The binder covers a surface near the C-terminus of the target, a DUF2384 domain-containing protein from Cytophagaceae. A proline-rich loop lies there between helices that present basic, aromatic and polar side chains.

Target sequence: MILVCESEQAEGATVSASLPRTNPRSLLQVVSRYREILTSVTQRAAQEDAPTVASFLGLSLTNYYTKRRGELPFTYADVTRLTHRYGTEQERADLQRFFQVRDGLYSWLQNSPIPLVRFRRLLGLQHYRDFSRRGQHPDTWRLYDLEKIGQFLAQVGQV

Starting sequence of the 64-residue minibinder: QFDFAAVPNASEEQIEQAEFVVERGRQEGLSAEEILRILEVLFRQDGNDNSEFIAAIRRALEAA

Predicted starting complex, target first:
């Protein structure tokens, strides 16, 4: 049910782009929720001994403190591990929904009525291959990229 | 189907992108207003609102 881009595509319209249900409100909602989960699980982790948390994440203590100060982002893998250990059942489910939306986004964009080049330009990417990598390696989507796309989709489709 | 090349202010890229949006939008069941909203945002990003081109596209969509 949470394969938002691809499963909507399969529901009887072979060439249809999946505009409405994974459109900007859904994308912005899962991005916002991801940020809330990150805040909650990092606050809970900060109550534990820092070397213990750093070891759990596979980080040096220095890198853990750098990420905690906001000077380096926690990766998706870091957030997954933090949420597994410090998250509620609902937070784990919401994080998986975020990953499902992220993982389906490139295919959704390819099938939308908006030329794919417009999203590449929105993200400041000069080469198609840099943009298309997100389809094969969805962990390369930056959270900021997802937010920019969601805001752009709101401009073209929600008003 | 649409003769967008007759509009003097549209670049070749704008014409190609408008044809893409119109064709794909109609395939998805978008209304003419939904299609035109997409195009208005795209042209605004180009720094050329191109209201004459938008009007031509509207006329073409209404005739279909």
């Amino acid at each position: 049910m949470i394969l938002v881009c691809e499963s909507e595509q399969a529901e009887g319209a072979t060439v249809s782009a999946s505009l409405p249900r994974t459109n900007p409100r859904s994308l912005l909602q899962v991005v916002s929720r991801y940020r809330e989960i990150l805040t909650s699980v990092t606050q809970r982790a900060a109550q534990e001994d820092a070397p213990t948390v750093a070891s759990f994440l596979g980080l040096s203590l220095t890198n853990y403190y750098t990420k905690r100060r906001g000077e380096l982002p926690f990766t998706y893998a870091d957030v997954t591990r933090l949420t597994h250990r410090y998250g509620t059942e609902q937070e784990r489910a919401d994080l998986q929904r975020f990953f499902q939306v992220r993982d389906g986004l490139y295919s959704w964009l390819q099938n939308s009525p908006i030329p794919l080049v417009r999203f590449r330009r929105l993200l400041g990417l000069q080469h198609y291959r840099d943009f298309s990598r997100r389809g094969q390696h969805p962990d390369t989507w930056r959270l900021y990229d997802l937010e920019k796309i969601g805001q752009f989709l709101a401009q073209v489709g929600q008003v | 189907q649409f003769d967008f090349a007759a509009v003097p202010n549209a670049s070749e890229e704008q014409i190609e992108q408008a044809e893409f949006v119109v064709e794909r939008g109609r395939q998805e069941g978008l209304s003419a207003e939904e299609i035109l909203r997409i195009l208005e945002v795209l042209f605004r990003q180009d720094g050329n609102d191109n209201s004459e081109f938008i009007a031509a596209i509207r006329r073409a969509l209404e005739a279909a």

All structures and effects described here come from calculation, and none from experiment. Substitutions are always in the binder, and residues numbered above 100 always belong to the target.

Initially, Phe20, Val21 and Arg24 of the binder's first helix meet the target's Ser112–Pro115 loop, while Glu13 pairs with Arg121 and Gln17 hydrogen-bonds to Arg118. The second helix lies against Phe152, Gln155 and Val156, and its Asp46 pairs with Arg118. Each mutant is made from, and compared with, the best design so far, termed the incumbent.

The mutant combining Val21→Ala and Arg24→Phe scores far below the starting design. No reliable complex is predicted. Val21 rests on Pro115, and Arg24 lies over Pro113 while hydrogen-bonding to the backbone of Gln110, Asn111 and Ser112. Phenylalanine cannot donate such bonds and alanine offers less packing surface, so either loss may contribute.

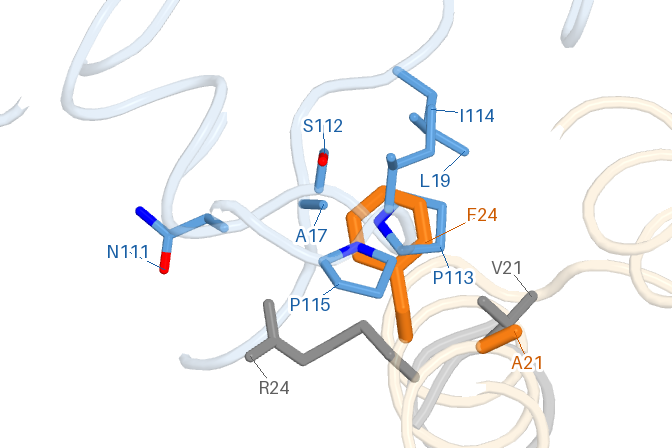
Val21→Ala and Arg24→Phe overlaid on the earlier pose near Asn111–Pro115, with old side chains gray, new ones orange and target residues blue. Only one of the repeated predictions is pictured each time, with dashes for its possible hydrogen bonds; a bond that most other predictions lack is treated as absent in the text.

Asp46→Glu, in the second helix, is expected to reduce affinity. The longer acid keeps the salt bridge to Arg118 and adds one to Arg121, but binder Gln17 and Val21 both lose their packing on Pro115. The extra reach may unsettle the neighboring helix, although the contacts do not establish this.

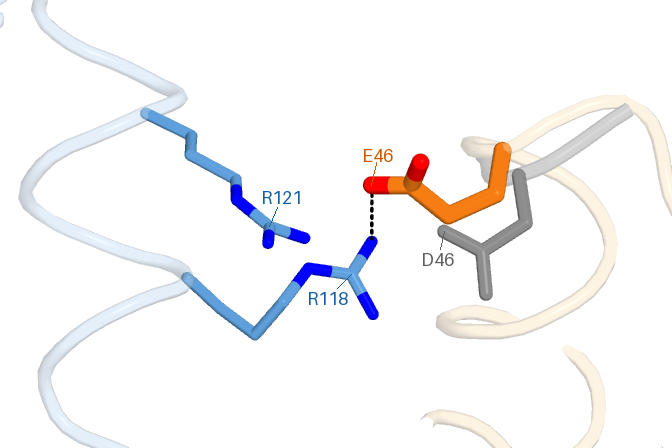
Asp46→Glu with target Arg118 and Arg121.

Together, Phe20→Leu and Asp46→Trp are predicted to diminish binding severely. The binder has no dependable placement. Leucine replaces a ring spanning Pro113, Ile114 and Pro115, and tryptophan removes the charge that pairs with Arg118. Their effects cannot be separated.

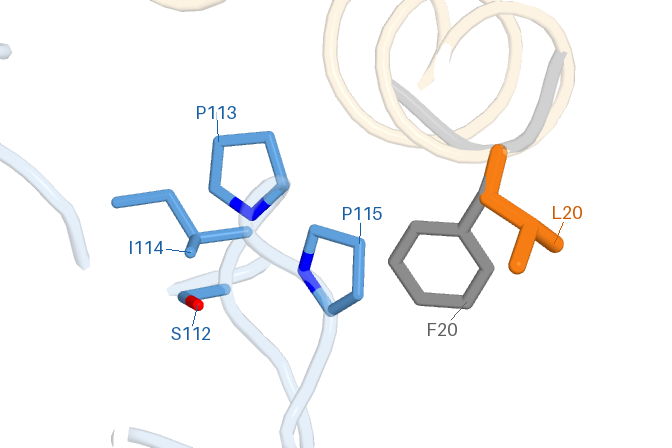
Phe20→Leu superimposed on the earlier pose, beside Ser112–Pro115.

Gln17→Asn gives a better predicted binder and becomes the incumbent. The shorter amide only grazes Pro115 and Arg118, giving up glutamine's packing and hydrogen bond, and Val21 also draws away from Pro115. Meanwhile, binder Arg37 gains a hydrogen bond to the Gln155 backbone. The helices may seat slightly differently, since the local contacts alone do not explain the gain.

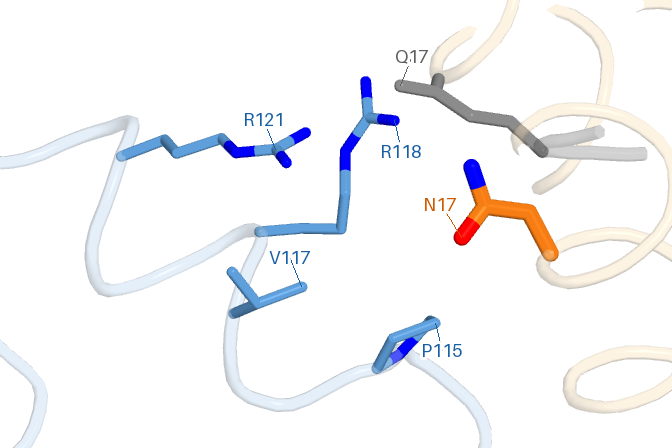
Gln17→Asn near Pro115, Val117, Arg118 and Arg121.

Leu42→Phe, in the second helix, is disfavored by the calculation. The ring retains leucine's packing on Arg118 and Phe152 and extends to Ile114 and Pro115, while binder Arg24 loses its bond to the Asn111 backbone. Broader hydrophobic contact is evidently insufficient in this background, for reasons that remain unclear.

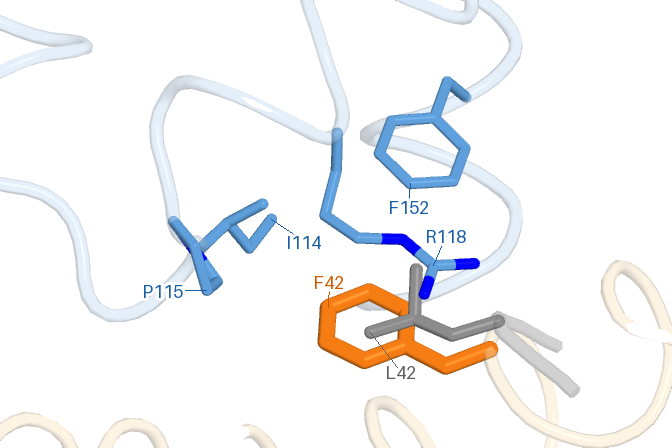
Leu42→Phe among Ile114, Pro115, Arg118 and Phe152.

A mutant carrying Glu28→Trp, Ile38→Phe and Leu42→Gly scores far below the incumbent. Its docking is uncertain. Large rings replace Glu28, at the fringe of the target loop, and Ile38, which meets Pro113 in the starting design. Glycine removes the packing on Arg118 and Phe152 and tends to destabilize helices. Crowding and lost packing are both plausible causes.

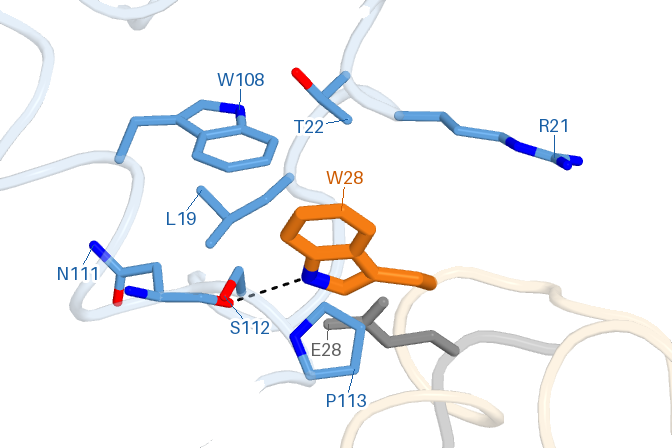
Glu28→Trp near the target's Arg21, Trp108 and Asn111–Pro113.

The combination of Asn17→Asp, Glu28→Gln and Arg37→His is predicted to boost binding, and all three substitutions are carried forward. Asp17 forms a salt bridge with Arg118, which asparagine hardly reaches. Gln28, whose amide can donate a hydrogen bond where a carboxylate cannot, binds the Asn111 backbone as Arg24 releases it. His37 preserves arginine's contacts with Gln155 and Val156, and adds packing and a backbone hydrogen bond at Gln158. Each change is chemically reasonable, but none can be credited individually.

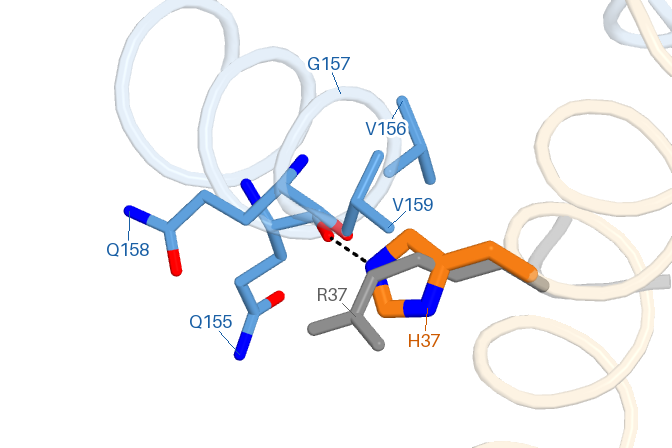
Arg37→His alongside the target segment Gln155–Val159.

Gln45→Leu leaves predicted affinity essentially unchanged and is not retained. Either side chain packs on Phe152 from the second helix, suggesting that this contact does not require an amide. At Gln158, binder Ile38 gains contact as His37 loses it.

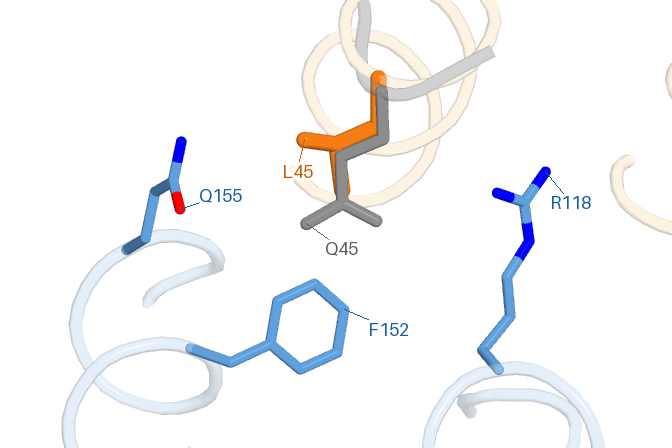
Gln45→Leu with Arg118, Phe152 and Gln155.

Introducing Val21→Gln, Leu42→Met and Asp46→Met yields a much poorer predicted binder. No convincing binding mode emerges. Val21 is by now only marginally in contact, but Leu42 packs on Arg118 and Phe152, and Asp46 pairs with Arg118. Loss of that charge pair is a possible cause, confounded by the other substitutions.

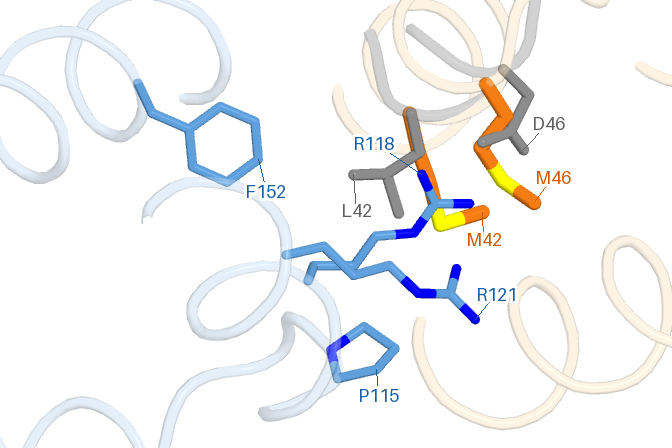
Leu42→Met and Asp46→Met placed on the earlier pose, near Pro115, Arg118, Arg121 and Phe152.

Leu42→Phe paired with Gln45→Arg is expected to enhance affinity, making this mutant the incumbent. Phe42 again spans Ile114, Pro115, Arg118 and Phe152. Arg45 keeps glutamine's packing on Phe152, and its longer side chain hydrogen-bonds to Gln155. Since Leu42→Phe alone is disfavored in an earlier background, the benefit may come from Arg45, from the pair, or from a better fit of the ring after the intervening substitutions.

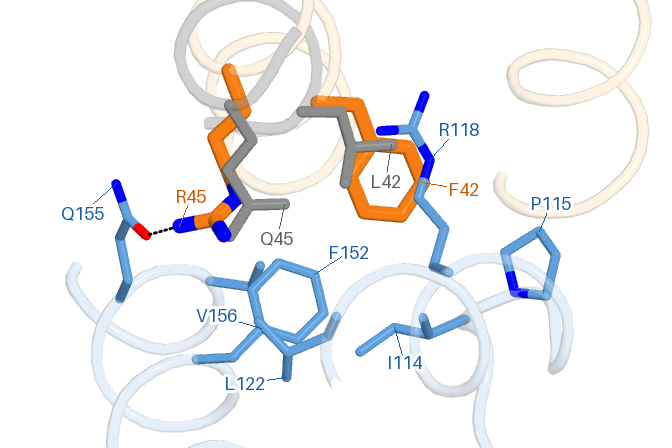
Leu42→Phe and Gln45→Arg with Ile114, Pro115, Arg118, Phe152 and Gln155.

Arg24→Met is strongly disfavored by the calculation. The complex can no longer be modelled with confidence. Methionine could in principle pack on Pro113, but it cannot reproduce arginine's hydrogen bonds to the Gln110 and Ser112 backbone. This isolated substitution suggests that the guanidinium group anchors the first helix, consistent with the earlier mutant containing Phe24.

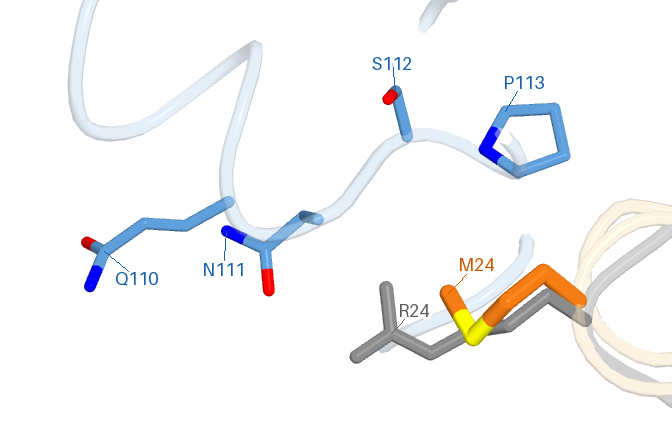
Arg24→Met overlaid on the earlier pose, facing Gln110–Pro113.

With Arg26→His, the mutant scores level with the incumbent and is set aside. Neither residue makes lasting contact with the target from this position in the first helix, which probably explains the tolerance.

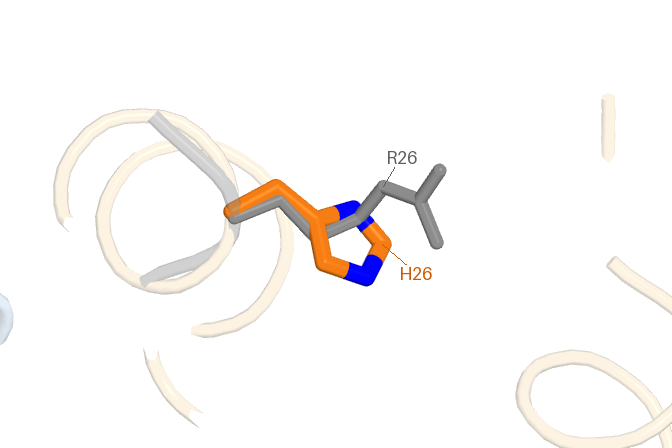
Arg26→His, with no target residue near enough to be drawn.

Gln28→Leu, Phe42→Met and Arg45→Leu jointly produce a poorer predicted binder. Leu28 trades the Asn111 hydrogen bond for packing on Ser112 and Pro113. Met42 keeps Pro115 and Arg118 but misses Ile114 and Phe152, and Leu45 retains Phe152 without bonding to Gln155. Binder His37 also loses Gln158. The decline may reflect the accumulated loss of polar bonds and aromatic packing.

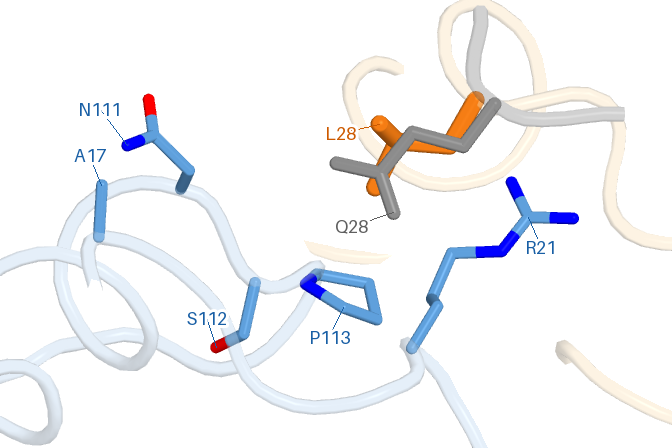
Gln28→Leu near the target's Ala17, Arg21 and Asn111–Pro113.

The substitutions Phe20→Leu, Arg24→Asn and Val41→Glu are expected to reduce affinity sharply. The prediction gives no trustworthy arrangement. Leucine offers the proline loop less surface, asparagine is probably too short for arginine's backbone bonds, and glutamate puts a charge where valine packs on Gln155 and Val156. Given the methionine result, losing Arg24 might suffice by itself.

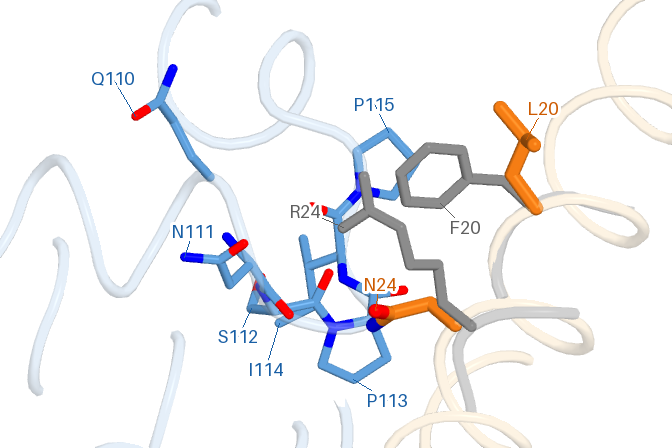
Phe20→Leu and Arg24→Asn superimposed on the earlier pose, along Gln110–Pro115.

Arg44→Lys with Ala55→Glu makes no appreciable difference to predicted binding, and the incumbent stands. Arg44, in the second helix, only brushes Gln155, and lysine has no persistent contact. Position 55, in the third helix, stays clear of the target with either residue. Contact with Gln158 again passes from His37 to Ile38, apparently at little cost.

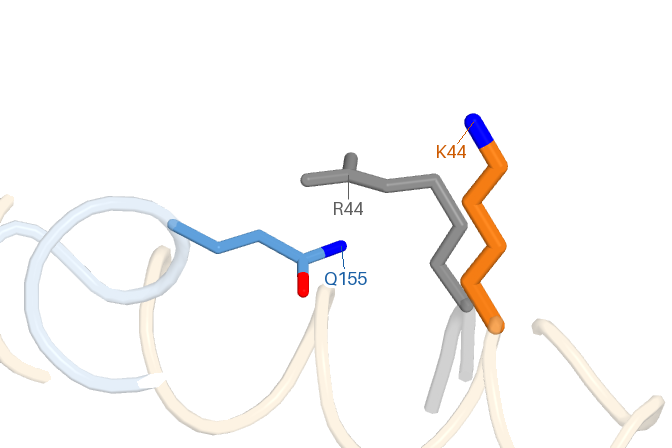
Arg44→Lys beside target Gln155.

The Gln27→Ala mutant is neither favored nor disfavored, and is not adopted. This first-helix position has no stable target contact before or after, so truncation presumably costs the interface nothing.

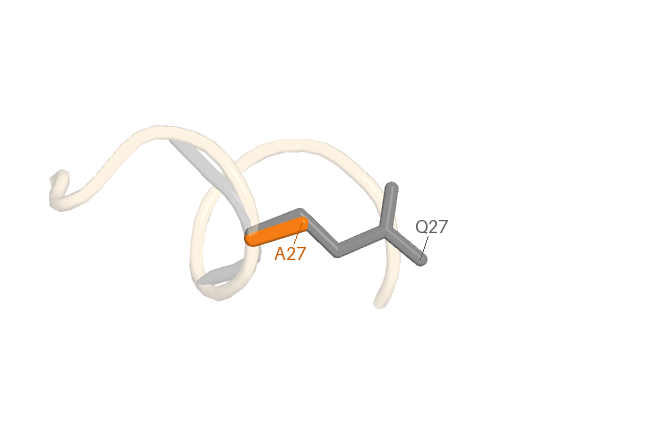
Gln27→Ala with the old binder laid onto the new pose and no target residue within drawing range.

The best design overall is therefore the mutant that introduces Phe42 and Arg45 while retaining Asp17, Gln28 and His37. It scores far above the starting design, and its interface is predicted with confidence.

Final sequence: QFDFAAVPNASEEQIEDAEFVVERGRQQGLSAEEILHILEVFFRRDGNDNSEFIAAIRRALEAA

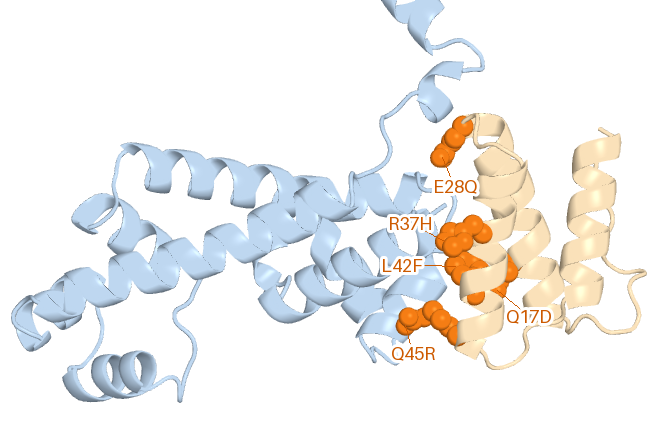
The final complex, with the target pale blue, the binder pale orange and side chains that differ from the start as orange spheres.

The predictions favor a binder that combines packing on the proline loop with hydrogen bonds to the exposed backbone on either side of the site. Arginine at position 24, bonded to Gln110 and Ser112, has the clearest support. Gln28 reaches the Asn111 backbone, and His37 that of Gln155 and Gln158, although these residues are tested only as part of a group.

The nonpolar center is served by aromatic Phe20 over Pro113–Pro115, Leu30 on Pro113 and compact Val41 against Gln155 and Val156. Phe42 bridges the loop and Phe152, but is favored only in the later background and alongside Arg45. The basic patch of Arg118 and Arg121 is matched by acids at binder positions 13, 17 and 46, with aspartate preferred to glutamate at 46 and a short side chain favored at 17.

Binder positions 26, 27, 44 and 55 tolerate the substitutions tried. The calculations argue against replacing Arg24 and, less directly, against shrinking Phe20, removing the charge at 46, or exchanging the hydrogen-bonding side chains at 28 and 45 together for hydrophobic ones. Added contacts alone do not ensure better predicted binding.